# Mutating a minibinder against nitroreductase

Target, nitroreductase: MTAYDPDNVKTSPSEWVAEQAERYESSGGTEGTDMKGSPCLLIDYLGRRSGVWHRTVLIYGRDGDDYLIVASKGGADEHPVWFLSVRDNPDVHLRVGTERFAARAEVLSAQDKARVWPHLLEVYPPYADYQEKTERDIPVVRLSRRA

Starting binder: NDDAIVPLEYAQAVLRAMLARLSSETFQRNLANFFSRKLEKNGGRMTAKDFRMLIHYYRYLARADRRMQ

Backbone model:
């Protein structure tokens, strides 16, 4: 497994995601921090098949001092690839604005998701439509700082 | 019209019907708390925008409630 190096990660094959991550990273977290009117973060995660670190951009919510991300994939019936990797390799690294830190991922229970869901709908209203498009219970992932 | 006001007695009656359909006490509490927080934010009024969000939240909770049974 490759040791984490924030300067040596694979970016998204999606050009607009890769470009936004580059703006976010190259500005030191002062640009690229808004996606579709909502705050976003960078997450660096270890690819479960590739064995290398990947970077993507996700809208986030808050649960106290923790961050919340949603594996919505626009309401598709399949989980996004980043979620599969984060579930398997839950020790991740975040950039939130100007801060970079290690974090631990936890998939929320149905009860915890139900508790935070209205906050996530305020953060990004289309999540309601995405959840209604699919029978998949869209995972919500809590990210907690770790030392 | 997102800023239109839903009559409070009507919104409360809808909430009562929603609560009666949920089995989970936790989900009942979550929904009631959502309603109360929206009233508090808006000076005791329910906006059309927040009422639509209540409906979306109820739909999710009802689905989750059925899956837990």

All structures and binding outcomes here are computed predictions, not measurements.

## Polar positions on binder helices 2 and 3

What does Asn30His/Arg67Leu do to the starting binder, the initial baseline?

Result: The design is predicted to bind far worse. His30 rests against target Ala114 and Arg115, which Asn30 only grazes, but Leu67 loses the arginine's salt bridge and backbone hydrogen bond to target Glu135. Binder Arg63 also shifts its backbone bonding from target Gln131 and Thr134 to Glu135. Either mutation could be responsible.

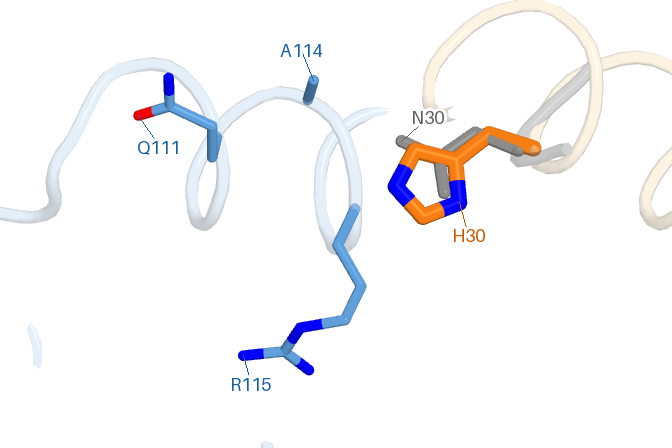
Asn30His, with the old side chain gray, the new one orange, and target Gln111, Ala114 and Arg115 blue. Throughout, dashed lines are the polar contacts of just the one model drawn; the text follows the consensus of the predictions, so the two can differ.

How does Lys49Arg, on helix 3, fare?

Result: Predicted affinity is about the same, and the mutation is not kept. Both side chains are positive, and neither makes lasting contact with the target.

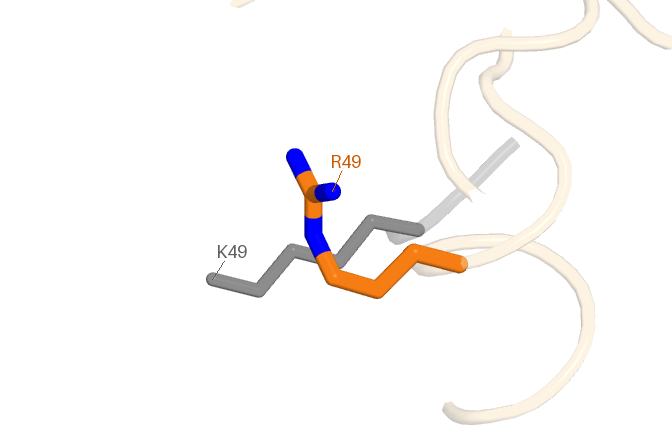
Lys49Arg, with no target residue near enough to draw.

What happens with Arg59Gln, further along helix 3?

Result: This mutation is expected to reduce affinity greatly. Arg59 forms a salt bridge with target Glu132, which the shorter, neutral glutamine hardly reaches. Binder His56 also loses its hydrogen bond to Glu132, suggesting that the charge pair steadies neighboring contacts.

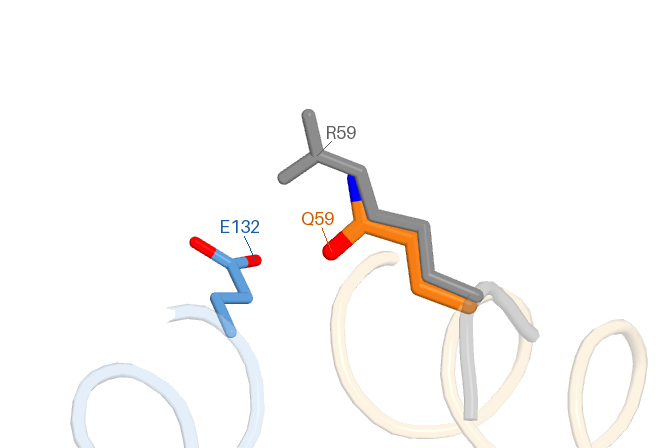
Arg59Gln beside target Glu132.

What is the effect of Asn30Gln/Arg63Asn?

Result: Binding is predicted to be far worse. In the baseline, Arg63 hydrogen-bonds to the backbone of target Gln131 and Thr134, and asparagine may be too short to do so. However, the design cannot be placed reliably on the target, and Gln30 may share the blame.

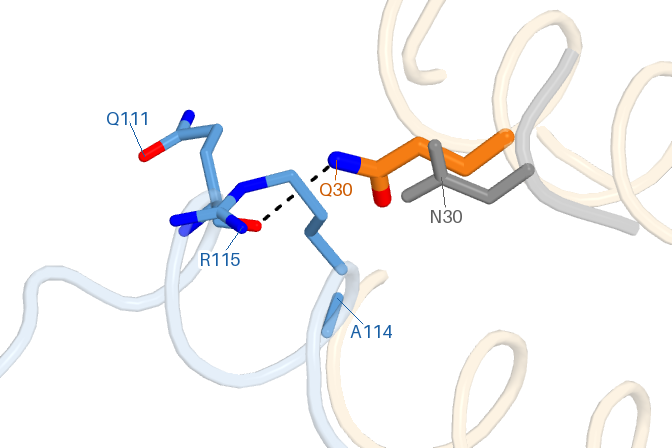
Asn30Gln with target Gln111, Ala114 and Arg115.

## Aromatic contacts and binder helix 2

How does Phe27Lys/Tyr60Gln compare with the baseline?

Result: The pair is expected to reduce affinity sharply. In the baseline, Phe27 lies against target Gln111 and Ala114, and Tyr60 against target Lys113, Ala114, Trp117 and Gln131. Flexible polar side chains probably cover this surface poorly, though no dependable bound structure emerges to show it.

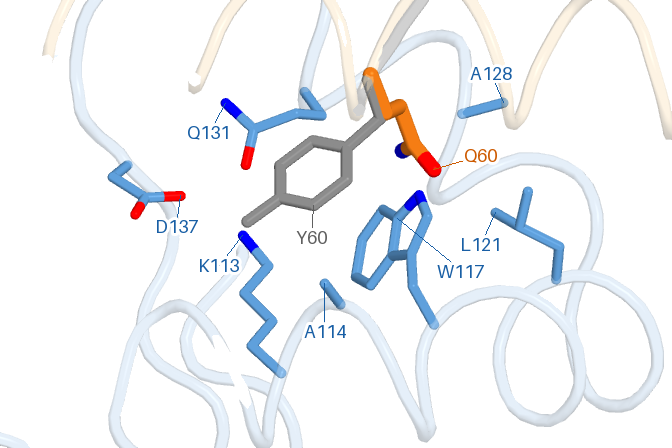
Tyr60Gln, overlaid on the earlier design's pose, with target residues including Lys113, Ala114, Trp117 and Gln131.

What does the charge reversal Lys41Glu do on helix 2?

Result: It is expected to enhance affinity, and this design becomes the baseline. Neither residue touches the target consistently, so direct contacts do not explain the gain.

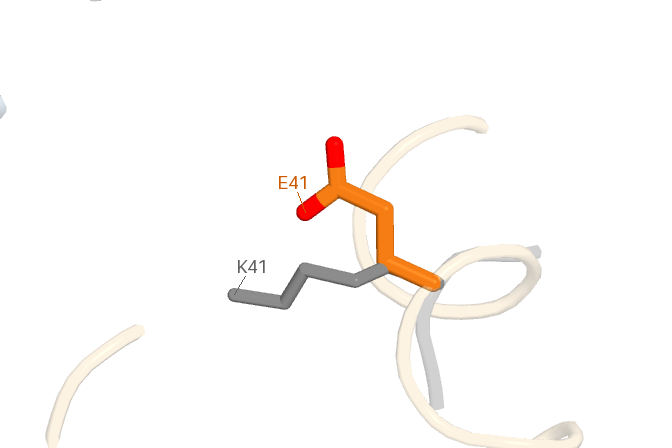
Lys41Glu, with no target residue within drawing range.

What about Asn30Phe, on the same helix?

Result: The design is predicted to bind worse. Where asparagine only brushes the surface, the ring packs against target Gln111, Ala114 and Arg115, while binder His56 loses its hydrogen bond to target Glu132. Extra bulk here may disturb the fit elsewhere.

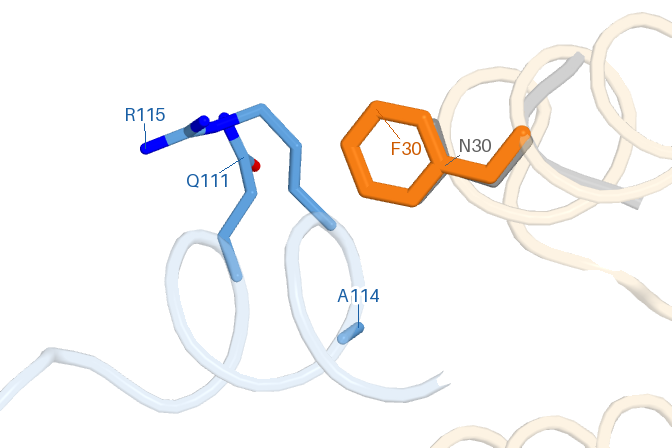
Asn30Phe with target Gln111, Ala114 and Arg115.

## Around target Ala128 and Glu132

What does His56Ala change on helix 3?

Result: It is expected to reduce affinity. His56 sits against target Ala128 and hydrogen-bonds to target Glu132. Alanine cannot make that bond and only skims target Leu121 and Ala128, while binder Tyr60 loses contact with target Gln131. Histidine seems to supply both useful bulk and a polar partner.

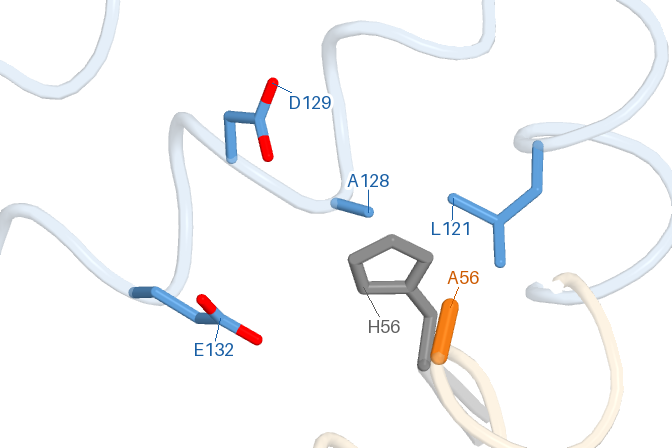
His56Ala with target Leu121, Ala128, Asp129 and Glu132.

How does Phe34Tyr/His56Ala fare?

Result: This design is predicted to bind far worse than the baseline. Ala56 again lacks the bond to target Glu132, while Tyr34, on helix 2, meets target Pro118 as phenylalanine does. The drop exceeds that of His56Ala alone, suggesting that the added hydroxyl has a cost the contacts do not reveal.

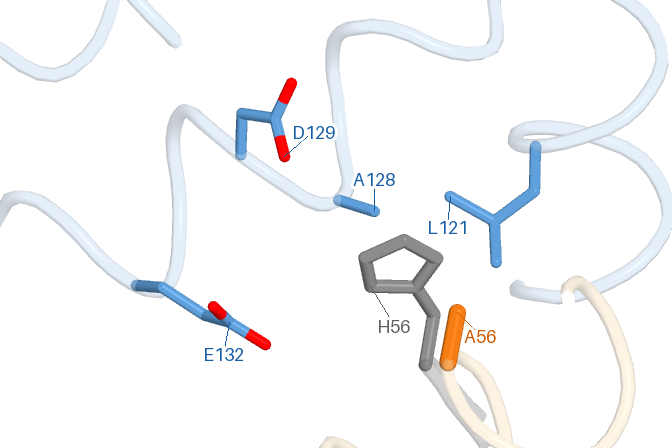
His56Ala in the Phe34Tyr/His56Ala design, with target Leu121, Ala128, Asp129 and Glu132.

And what about Ser36Arg/His56Ala?

Result: Predicted binding is worse, as with His56Ala alone. Binder position 36 has no stable target contact as serine or arginine. Binder Arg63 gains a salt bridge to target Glu135, but this apparently does not make up for the missing histidine.

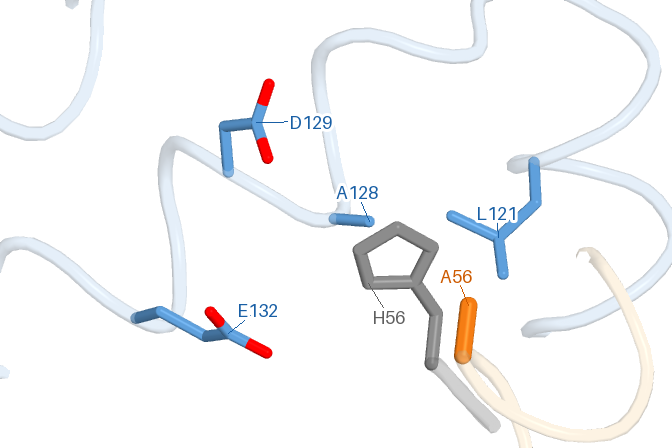
His56Ala in the Ser36Arg/His56Ala design, with target Leu121, Ala128, Asp129 and Glu132.

What does His56Ser do?

Result: It too is expected to reduce affinity, so His56 stays. Serine can form hydrogen bonds but makes none with target Glu132, and it only grazes target Leu121 and Ala128. Polarity without reach appears insufficient.

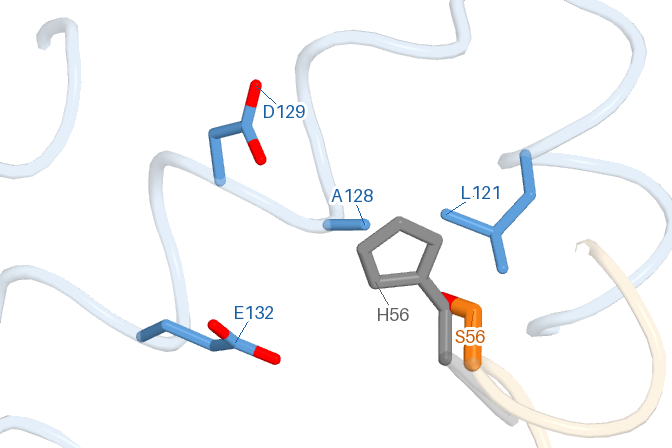
His56Ser with target Leu121, Ala128, Asp129 and Glu132.

## The target loop from Thr134 to Asp137

What follows from Arg63Asp, on helix 3?

Result: The design is predicted to bind much worse. Arginine donates hydrogen bonds to the backbone of target Gln131 and Thr134, whereas aspartate holds no contact. Binder Arg67 also loses its backbone bond to target Glu135. A short, negative side chain probably suits this acidic region poorly.

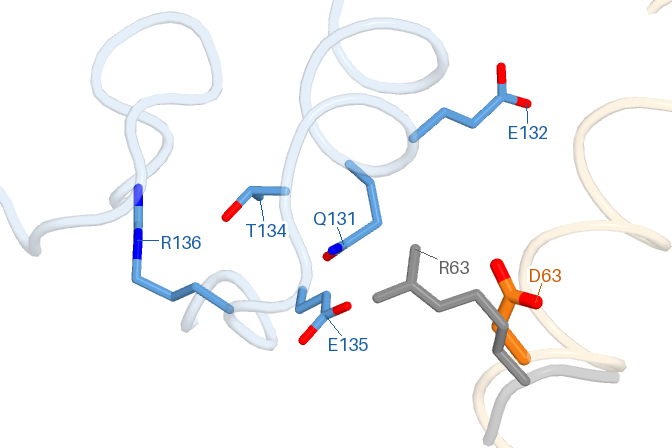
Arg63Asp with target Gln131, Glu132, Thr134, Glu135 and Arg136.

How does Arg37Gly/Arg67Leu compare?

Result: The pair is expected to reduce affinity greatly. In this baseline, Arg67 bonds to the backbone of target Glu135 and forms a salt bridge with target Asp137, and leucine does neither. Gly37 gives up a faint contact with target Pro118 and may loosen helix 2. Both designs containing Leu67 fare poorly, though neither isolates it.

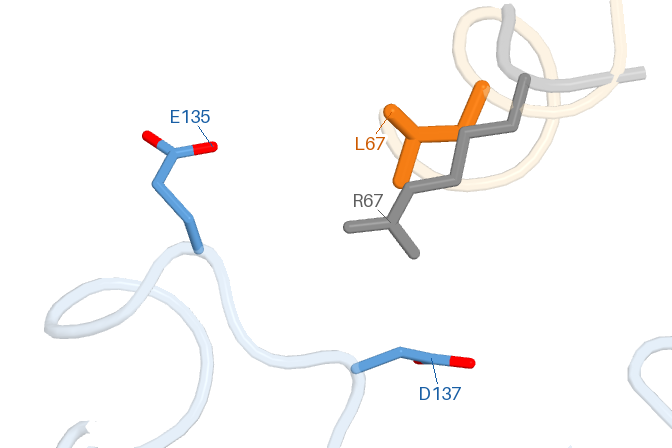
Arg67Leu with target Glu135 and Asp137.

## The target helix from Ala114 to Glu122

What happens with Tyr60Met, on helix 3?

Result: Affinity is predicted to be essentially unchanged, and Tyr60 is retained. Methionine keeps the packing against target Ala114 and Trp117 but loses the contacts with target Lys113 and Gln131 and a hydrogen bond to target Asp137. Binder Arg63 and Arg67 lose their backbone bonds too, while binder His56 gains a hydrogen bond to target Trp117. Nonpolar packing may be what matters most at position 60.

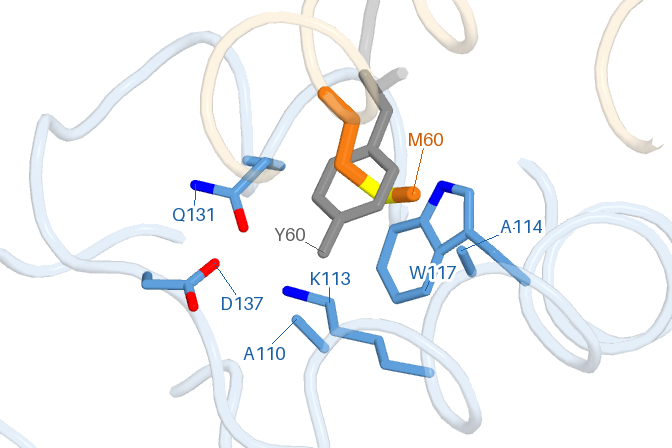
Tyr60Met with target residues including Lys113, Ala114, Trp117, Gln131 and Asp137.

What is the effect of Gln28Lys/Met53Ile?

Result: This design is predicted to bind better and becomes the baseline. Position 28, on helix 2, has no persistent target contact before or after. On helix 3, Ile53 lies against target Leu121 and Glu122 as methionine does, and binder Arg67 moves its salt bridge from target Asp137 to Glu135. The less flexible isoleucine may fit more snugly, but neither mutation can be credited alone.

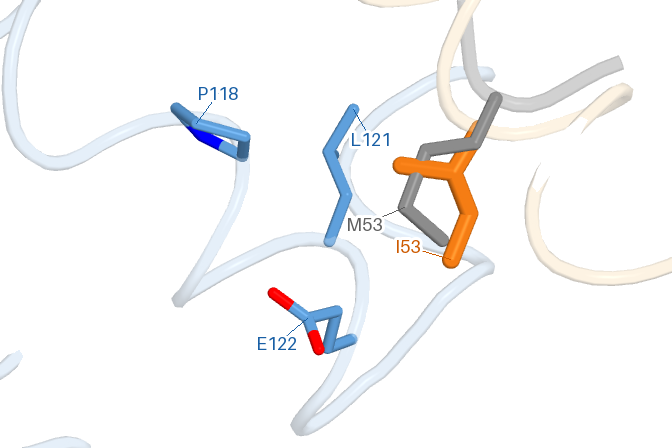
Met53Ile with target Pro118, Leu121 and Glu122.

How does Leu61Phe, on helix 3, fare?

Result: It is expected to reduce affinity severely. Leu61 rests on target Ala114, and a larger, rigid ring may not fit there. The design yields no trustworthy bound arrangement in which to check this.

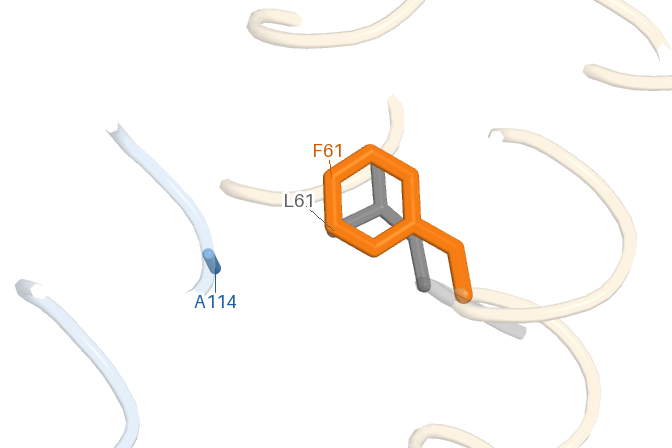
Leu61Phe beside target Ala114.

What does Tyr60Gln do on its own?

Result: Binding is predicted to be far worse, and the binder's placement becomes uncertain. Since methionine is tolerated here and the similarly sized glutamine is not, the likely problem is putting a polar amide against target Ala114 and Trp117, more than losing the ring.

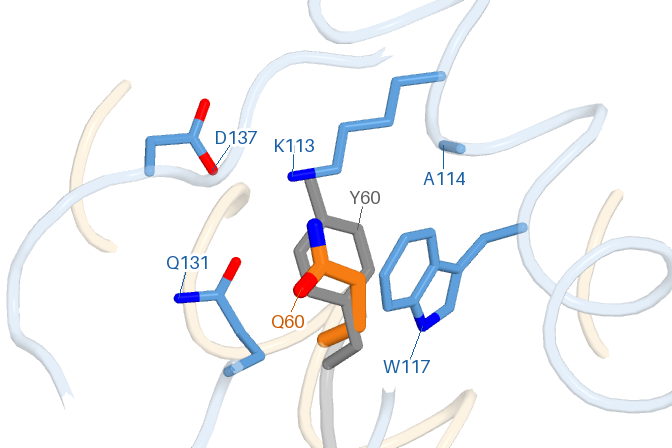
Tyr60Gln with target Lys113, Ala114, Trp117, Gln131 and Asp137.

What comes of Phe27Tyr/Tyr57Ile?

Result: The design is predicted to bind much worse. Tyr57 hydrogen-bonds to the backbone of target Ala114 and packs against target Ala114, Trp117 and Pro118, of which isoleucine keeps only Pro118. Binder Phe34 also loses target Pro118, and binder Ile53 loses target Leu121. Tyr27 preserves phenylalanine's contact with target Ala114, so position 57 is the likelier cause, though it is not tested alone.

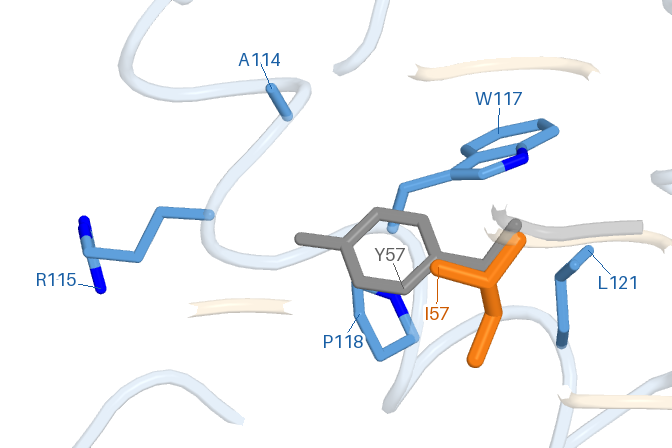
Tyr57Ile with target Ala114, Arg115, Trp117, Pro118 and Leu121.

## The whole interface

The best design carries Gln28Lys/Lys41Glu/Met53Ile and is predicted to bind far better than the starting binder, with a confidently modelled interface.

Final binder: NDDAIVPLEYAQAVLRAMLARLSSETFKRNLANFFSRKLEENGGRMTAKDFRILIHYYRYLARADRRMQ

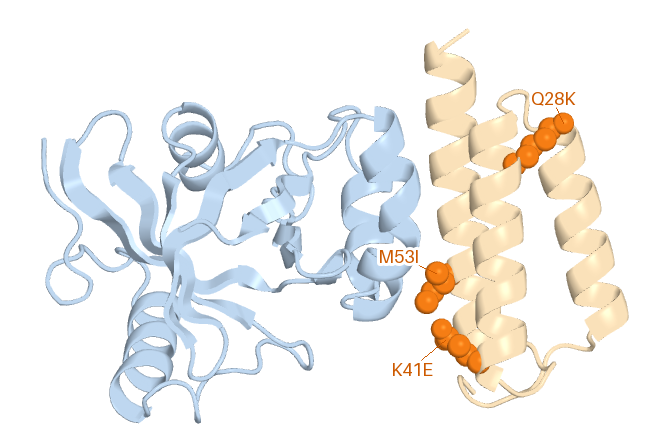
The final complex, with the target pale blue, the binder pale orange, and the Gln28Lys/Lys41Glu/Met53Ile side chains as orange spheres.

The predictions favor a nonpolar binder face over target Ala114, Trp117, Pro118 and Leu121, supplied by Phe27, Phe34, Ile53, Tyr57, Tyr60 and Leu61. Tyr57 adds a hydrogen bond to the target backbone, and position 60 accepts methionine as well as tyrosine. Beside this patch, they favor side chains that reach the acidic surface with a positive charge or a hydrogen bond: binder His56 and Arg59 at target Glu132, and binder Arg63 and Arg67 along the adjoining loop. Binder Glu41 is also favored, for unclear reasons, despite ending up near the like-charged target Glu122.

On the binder, the predictions argue against small residues at 56, glutamine at 59 or 60, a negative charge at 63, and phenylalanine at 30 or 61. Tyrosine at 34, isoleucine at 57 and leucine at 67 also look unfavorable, although that evidence comes only from paired mutations.